Researcher: The target is a phage protein from Alphaproteobacteria: MAKFRKKPVVIEAIKWTGEVTGLTNGGIPFETERLEYPSWMPPCSETLPTEAATIAAVEPGQVRRFIDILYIGTLEGTMAAMPGDWIIRGVKGEIYPCKPDIFDATYEAVT

The starting design is a nanobody, numbered sequentially along its chain: QVQLQESGGGLVQAGGSLRLSCAASGSGWEIIGMGWYRQAPGKEREQVAGILSSGTTIYADSVKGRFTISRDNDTVYLQMNSLKPEDTAVYYCAAIAKNTTGLQLVKDYWGQGTQVTVSS

Predicted starting complex, target first:
């Protein structure tokens, strides 16, 4: 069986804090010390009345918020970012969540 | 897979109380939200109450002050007080679950429903 090493890449990510204080219409909160909304993040669509309706309405490439959970549409299906999760921009531009322990084990800051 | 088992429905006179229970079971998934929906004959299914893993609760306006949702691990409860004939419906437990391995996909799961009938 052949062995392979994954090529190193630099990715972009933001931490989803779950904090909605100071949100503008369609905005997505960052870590509290960050003032910029990344240009690669899609706008957060209007919240629907129920969590189930929110999940059903999310399309690939869209983000919808329900209270403190972000629902992210992908070609593999809908995914959830919980407070404390990272939102990663993949090498093909796709958006997906990553648990903080996995993120810490997998990525380091580029200085 | 998540499996939901409901209990606690039945007949009750107006002004009475019932307590619904719903136990979720399954491996490979984390329950991130649970709740209750109801559907009366000829009407659309509506959310009655919900509770997120954070403890945040949601109630329909028609049940505020009368119904209380609570959660203990993967079991959700709906305490229904001061019941009215218009509360008569099939009550469905629902759970929103996130995959704990691989992709963090979400799915909603539904119970088979339990009948609540409130006589006048």

How does it sit?

Modeller: In CDR3, the binder's Q104 and V106 make backbone hydrogen bonds with target strand residues A80 and T78, while L103 and L105 lie against target E76 and M79. The binder's L52, T56 and I58, in CDR2, gather around target I67, and I32 in CDR1 rests on target M82. All structures and outcomes here are computed, with the modelled interface as the basis for comparison, and none is measured.

Researcher: Is the S54→R/I58→L/Q104→R mutant a stronger binder?

Modeller: No, it is predicted to be far weaker, with no reliable placement on the target. Beforehand, S54 grazes target D68, I58 covers target F66 and I67, and Q104 lies against target P97 and K99. The blame can't be divided from this mutant alone.

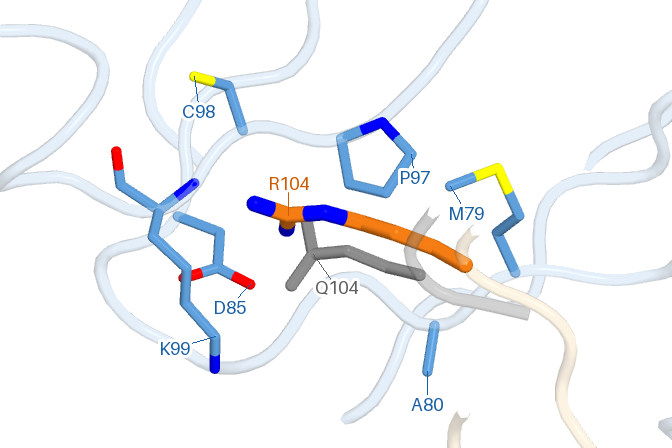
Q104→R near target A80, D85, P97 and K99, with the old side chain gray, the new one orange and target residues blue. Each close-up shows one of several predicted models, with close polar atoms joined by dashes; the description keeps to bonds found in a majority of the models.

Researcher: Is the binder improved by K98→I, in CDR3?

Modeller: It appears so in the predictions. Both side chains only brush target A80, M82 and K99, but nearby the binder's E30 gains a salt bridge with K99, Q104 a hydrogen bond to target D85, and V106 a contact with target M79. Removing a positive charge near the target's lysine may let these neighbours settle. This becomes the best design so far, and we build on it.

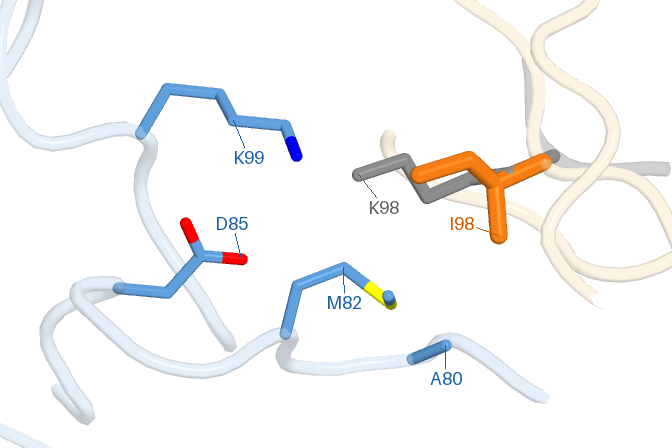
K98→I beside target A80, M82, D85 and K99.

Researcher: Would V106→L help or hurt the interaction?

Modeller: Neither, really, as modelled. Leucine keeps the backbone bond to target T78 and the packing on I55 and Y71, but gives up M79 and A80. The site seems to accept either aliphatic residue, and valine stays.

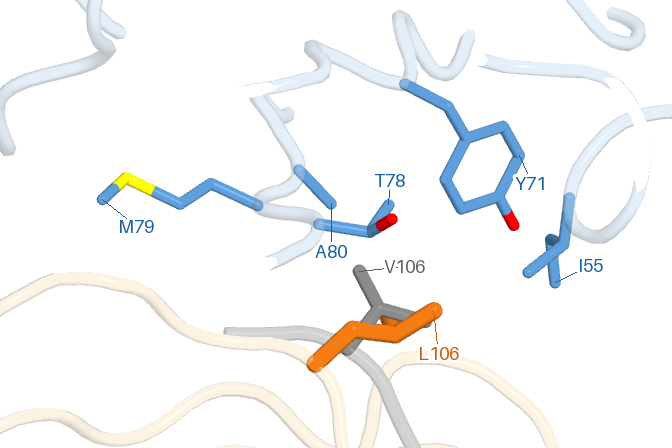
V106→L among target I55, Y71, T78, M79 and A80.

Researcher: Will the target be bound less tightly after L52→Y?

Modeller: No, about equally tightly, by prediction. Leucine touches target I67, and the larger tyrosine also reaches target E51 and F66. The wider contact brings no evident benefit, so leucine is kept.

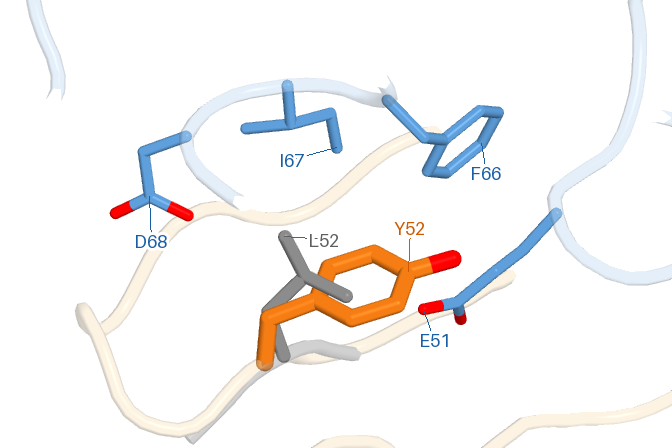
L52→Y with target E51, F66, I67 and D68.

Researcher: Where does E30→D fall, in CDR1: stronger binder, weaker binder or no change?

Modeller: No change is predicted. The shorter aspartate loses the salt bridge with target K99 and finds no lasting partner, which suggests that the bridge contributes little. Glutamate remains.

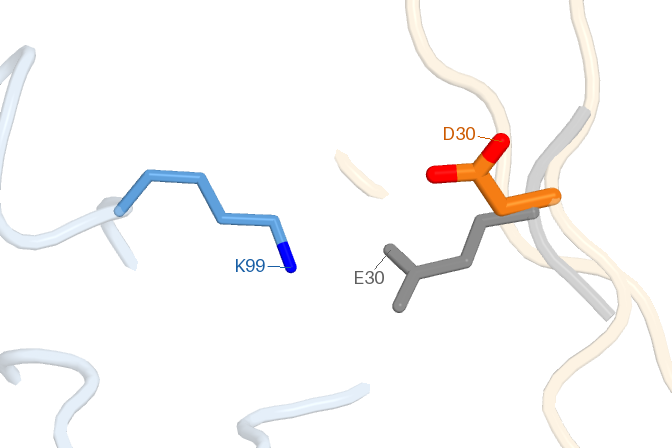
E30→D and target K99.

Researcher: With Q104→I, would the complex be more or less stable?

Modeller: Much less stable, the predictions say, and no trustworthy binding arrangement emerges. Glutamine hydrogen-bonds to target D85 and the backbone of A80 and K99. Isoleucine's side chain has no polar group to offer, which probably explains the loss.

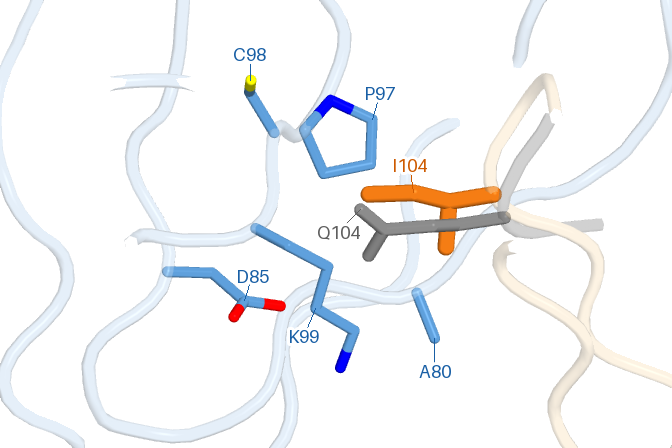
Q104→I laid onto the earlier design's pose, with target A80, D85, P97 and K99.

Researcher: Does L103→F make a stronger binder?

Modeller: No, it is expected to bind about as well. Phenylalanine stays on target M79, a suitable partner for either hydrophobic side chain, but lets go of target E76. We keep leucine.

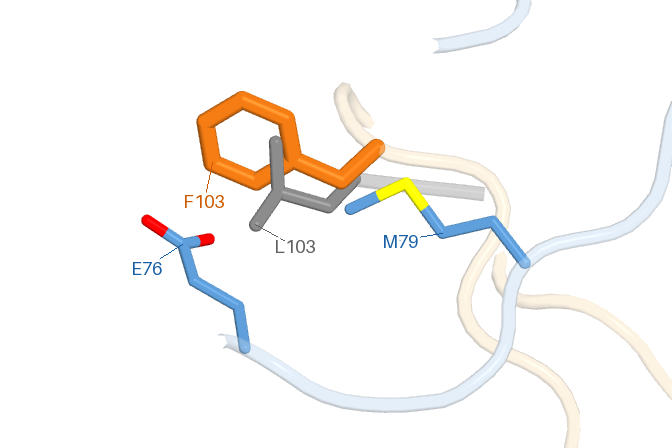
L103→F next to target E76 and M79.

Researcher: Is the design improved by I32→L?

Modeller: It appears not; predicted binding worsens sharply, and the nanobody has no dependable position. Isoleucine sits against target I69 and M82. Leucine is the same size but branches farther from the backbone, so shape may matter here as well as hydrophobicity.

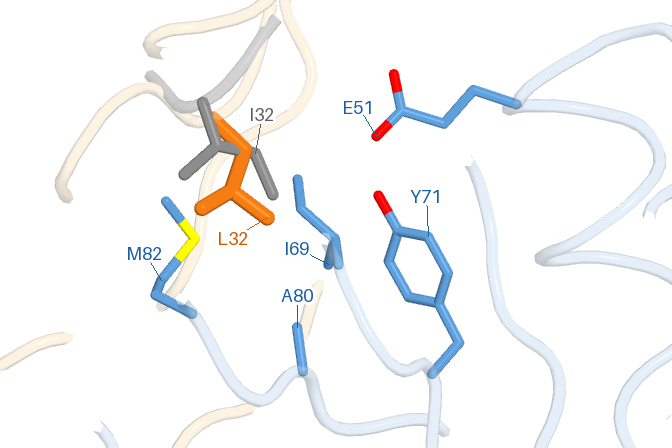
I32→L near target I69, Y71 and M82.

Researcher: Would L105→F help or hurt?

Modeller: Neither, according to the model. The ring lies on target E76, G77 and M79 just as leucine does, while the binder's L103 slips off E76. Extra bulk seems tolerated but unrewarded, and leucine stays.

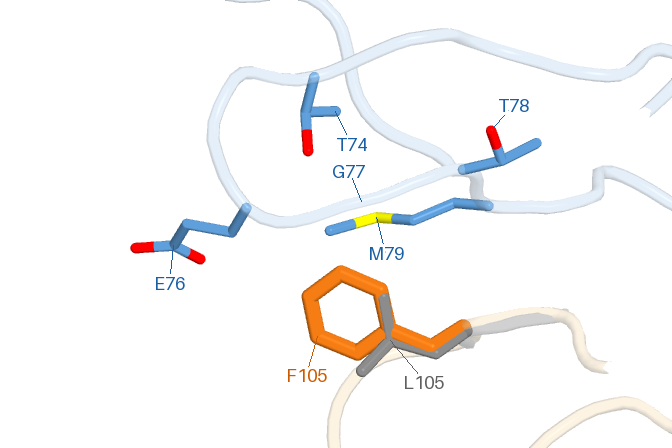
L105→F against target E76, G77 and M79.

Researcher: Will the target be held less tightly after I32→W?

Modeller: Yes, far less tightly in the prediction, again without a credible docked structure. Tryptophan is plausibly too large for the spot isoleucine fills against target I69 and M82. With the leucine result, that points to a narrow shape requirement.

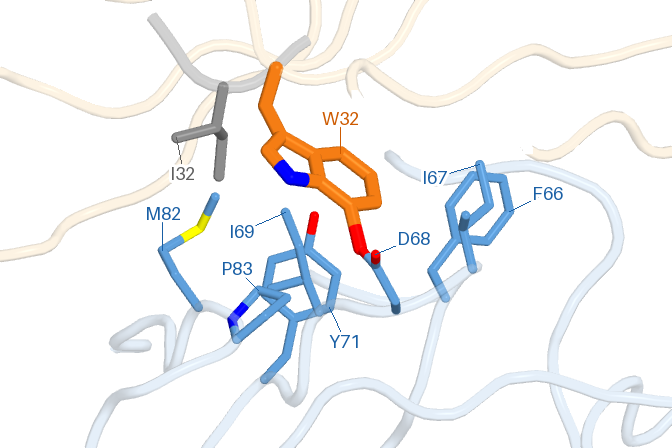
I32→W with target I67, I69, Y71 and M82.

Researcher: Sort L103→Y: stronger, weaker or no change?

Modeller: No change in computed binding. Like phenylalanine, tyrosine keeps target M79 and loses E76, and its hydroxyl finds no hydrogen bond on the target. The position looks permissive, and the mutation isn't adopted.

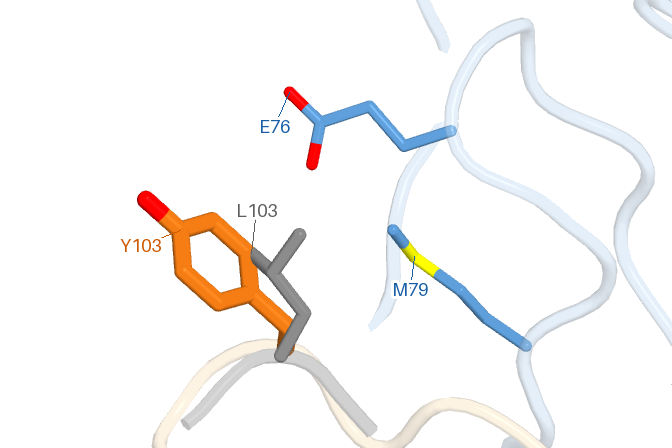
L103→Y beside target E76 and M79.

Researcher: If Q104→R goes in by itself, is the complex more or less stable?

Modeller: Less stable, as modelled. Arginine keeps the main-chain bond to target A80 and forms a salt bridge with D85, but lacks glutamine's side-chain bonds to the A80 and K99 backbone. The binder's E30 also loses its bridge to K99. Charge pairing apparently can't replace the amide's fit.

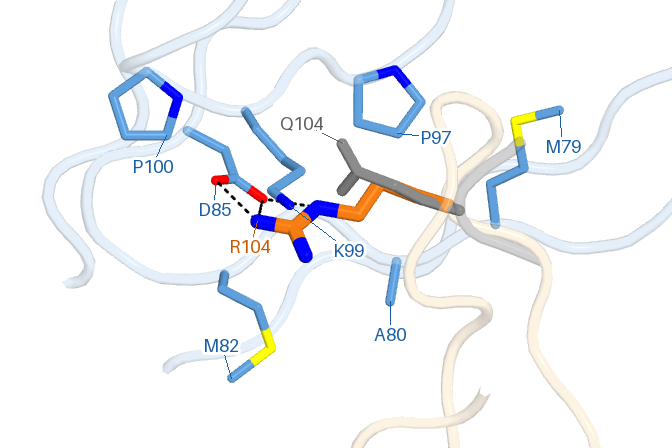
Q104→R among target A80, D85, P97 and K99.

Researcher: Is the T56→Y mutant a stronger binder?

Modeller: Yes, it is predicted to be much stronger. Threonine at this CDR2 position touches only target I67, whereas tyrosine spans I67 and P29. Aromatic rings pack well against proline, and covering both loop residues probably buries more nonpolar surface. This is now the best design so far, carrying K98→I and T56→Y.

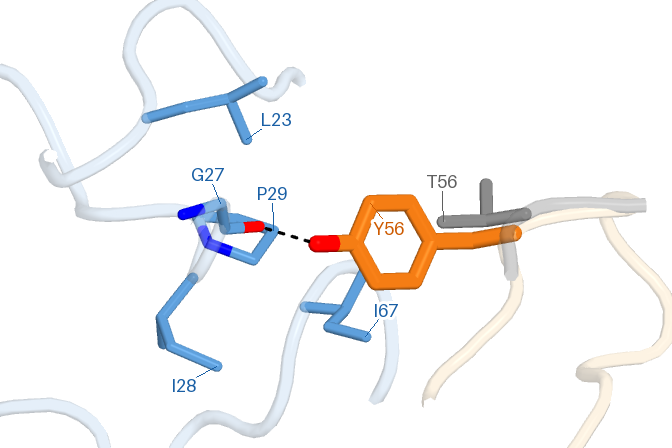
T56→Y with target P29 and I67.

Researcher: Is that design improved by Q104→R?

Modeller: It appears not; modelled binding drops steeply. Arginine again trades glutamine's side-chain hydrogen bonds for a salt bridge with target D85, and here its positive charge also lies close to target K99. Repulsion may add to the cost.

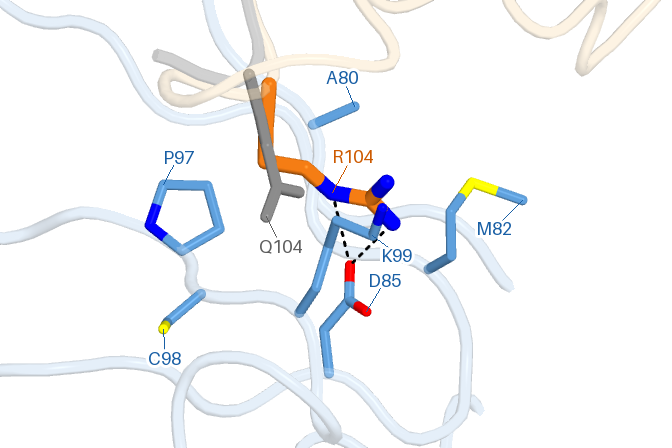
Q104→R near target A80, D85 and K99.

Researcher: Would I32→H help or hurt the interaction?

Modeller: Hurt, and badly, by prediction. Histidine stays on target I69 and M82 and gains a hydrogen bond to E51, but loses the contact isoleucine now has with Y71. Elsewhere, the binder's L52 leaves target I69 and S54 loses its bond to target D68. A flat, polar ring seems to fit this hydrophobic spot poorly and unsettle CDR2.

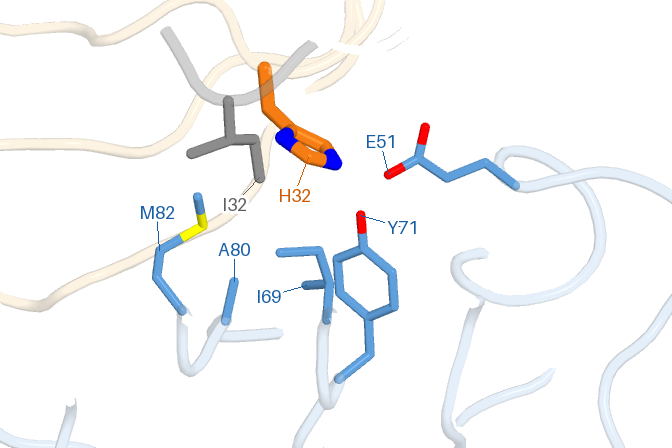
I32→H with target E51, I69, Y71 and M82.

Researcher: Will the target be bound less tightly after Q104→Y?

Modeller: Yes, it is expected to be bound far less tightly. Tyrosine adds packing on target C98 and still bonds to the K99 backbone, but glutamine's side-chain bonds to D85 and A80 disappear. The full set of polar contacts appears to matter more than added surface.

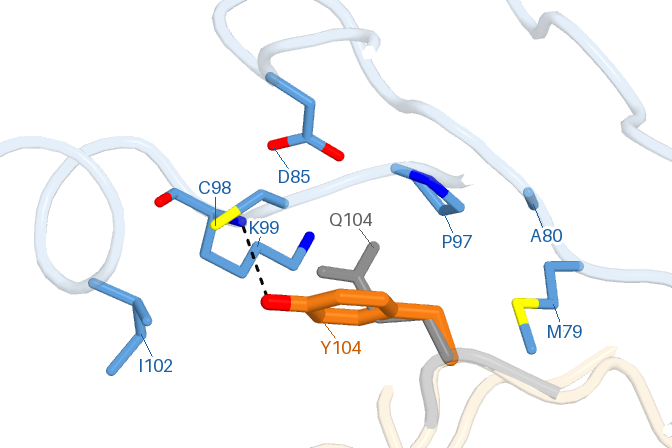
Q104→Y among target A80, D85, C98 and K99.

Researcher: Which bin takes I32→V/S53→I/L103→Y: stronger, weaker or no change?

Modeller: Weaker, in the predictions. Valine keeps target I69 and M82 but no longer reaches Y71. Position 53, in CDR2, only skims target M82 either way, and Y103 gives up target E76. Since L103→Y alone is neutral in the earlier design, suspicion falls on the other mutations, especially at sensitive position 32, though neither is isolated.

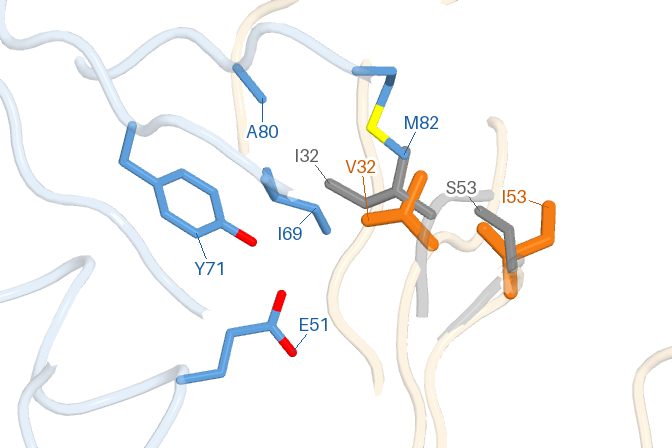
I32→V and S53→I near target I69, Y71 and M82.

Researcher: With G33→M/T100→P/D108→W, would the complex be more or less stable?

Modeller: More stable, as computed. None of the original residues has a lasting target contact. Now M33 in CDR1 lies on target E51, while in CDR3 P100 meets target K99 and W108 covers target A52 and I55, as the binder's I96 leaves I55. Fresh packing, much of it on the target's helix, is a plausible cause, but no single mutation can take the credit. The set is carried forward.

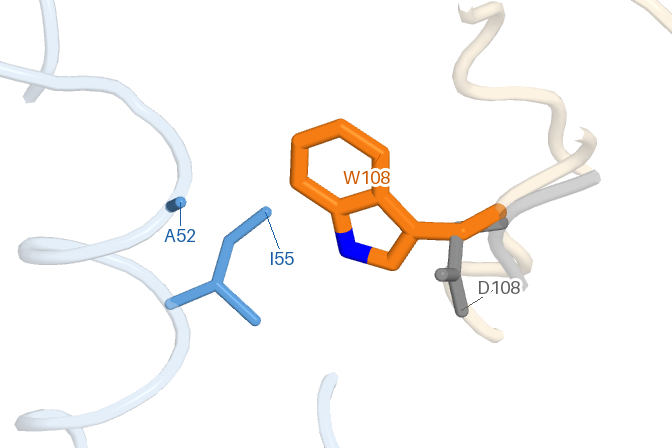
D108→W against target A52 and I55.

Researcher: Which design comes out best overall?

Modeller: The one with G33→M/T56→Y/K98→I/T100→P/D108→W, which has a confidently modelled interface and is predicted to bind far better than the start: QVQLQESGGGLVQAGGSLRLSCAASGSGWEIIMMGWYRQAPGKEREQVAGILSSGYTIYADSVKGRFTISRDNDTVYLQMNSLKPEDTAVYYCAAIAINPTGLQLVKWYWGQGTQVTVSS

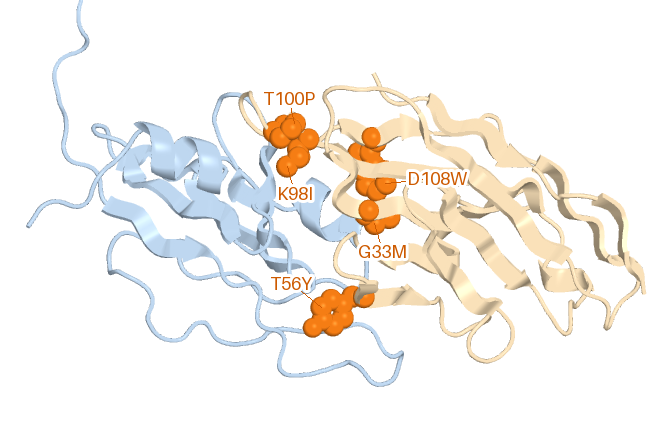
The whole final complex, with the target pale blue, the binder pale orange and side chains that differ from the start as orange spheres.

Researcher: So what does this target want from a binder?

Modeller: The predictions favor a CDR3 held by backbone bonds from positions 104 and 106 to target A80 and T78. They favor glutamine at 104, bonding to target D85 and nearby backbone, and isoleucine at 32, fitted against target I69 and M82. Around those anchors they favor tyrosine at 56 across target P29 and I67, isoleucine over lysine at 98, and M33, P100 and W108 as a group.

Binder positions 52, 103 and 105 accept leucine or the aromatics tried, 106 accepts valine or leucine, and the salt bridge from E30 looks dispensable. The changes to avoid are isoleucine, arginine or tyrosine at 104, and leucine, tryptophan or histidine at 32. At those positions, even a new salt bridge or hydrogen bond is not predicted to repay the loss of the original fit.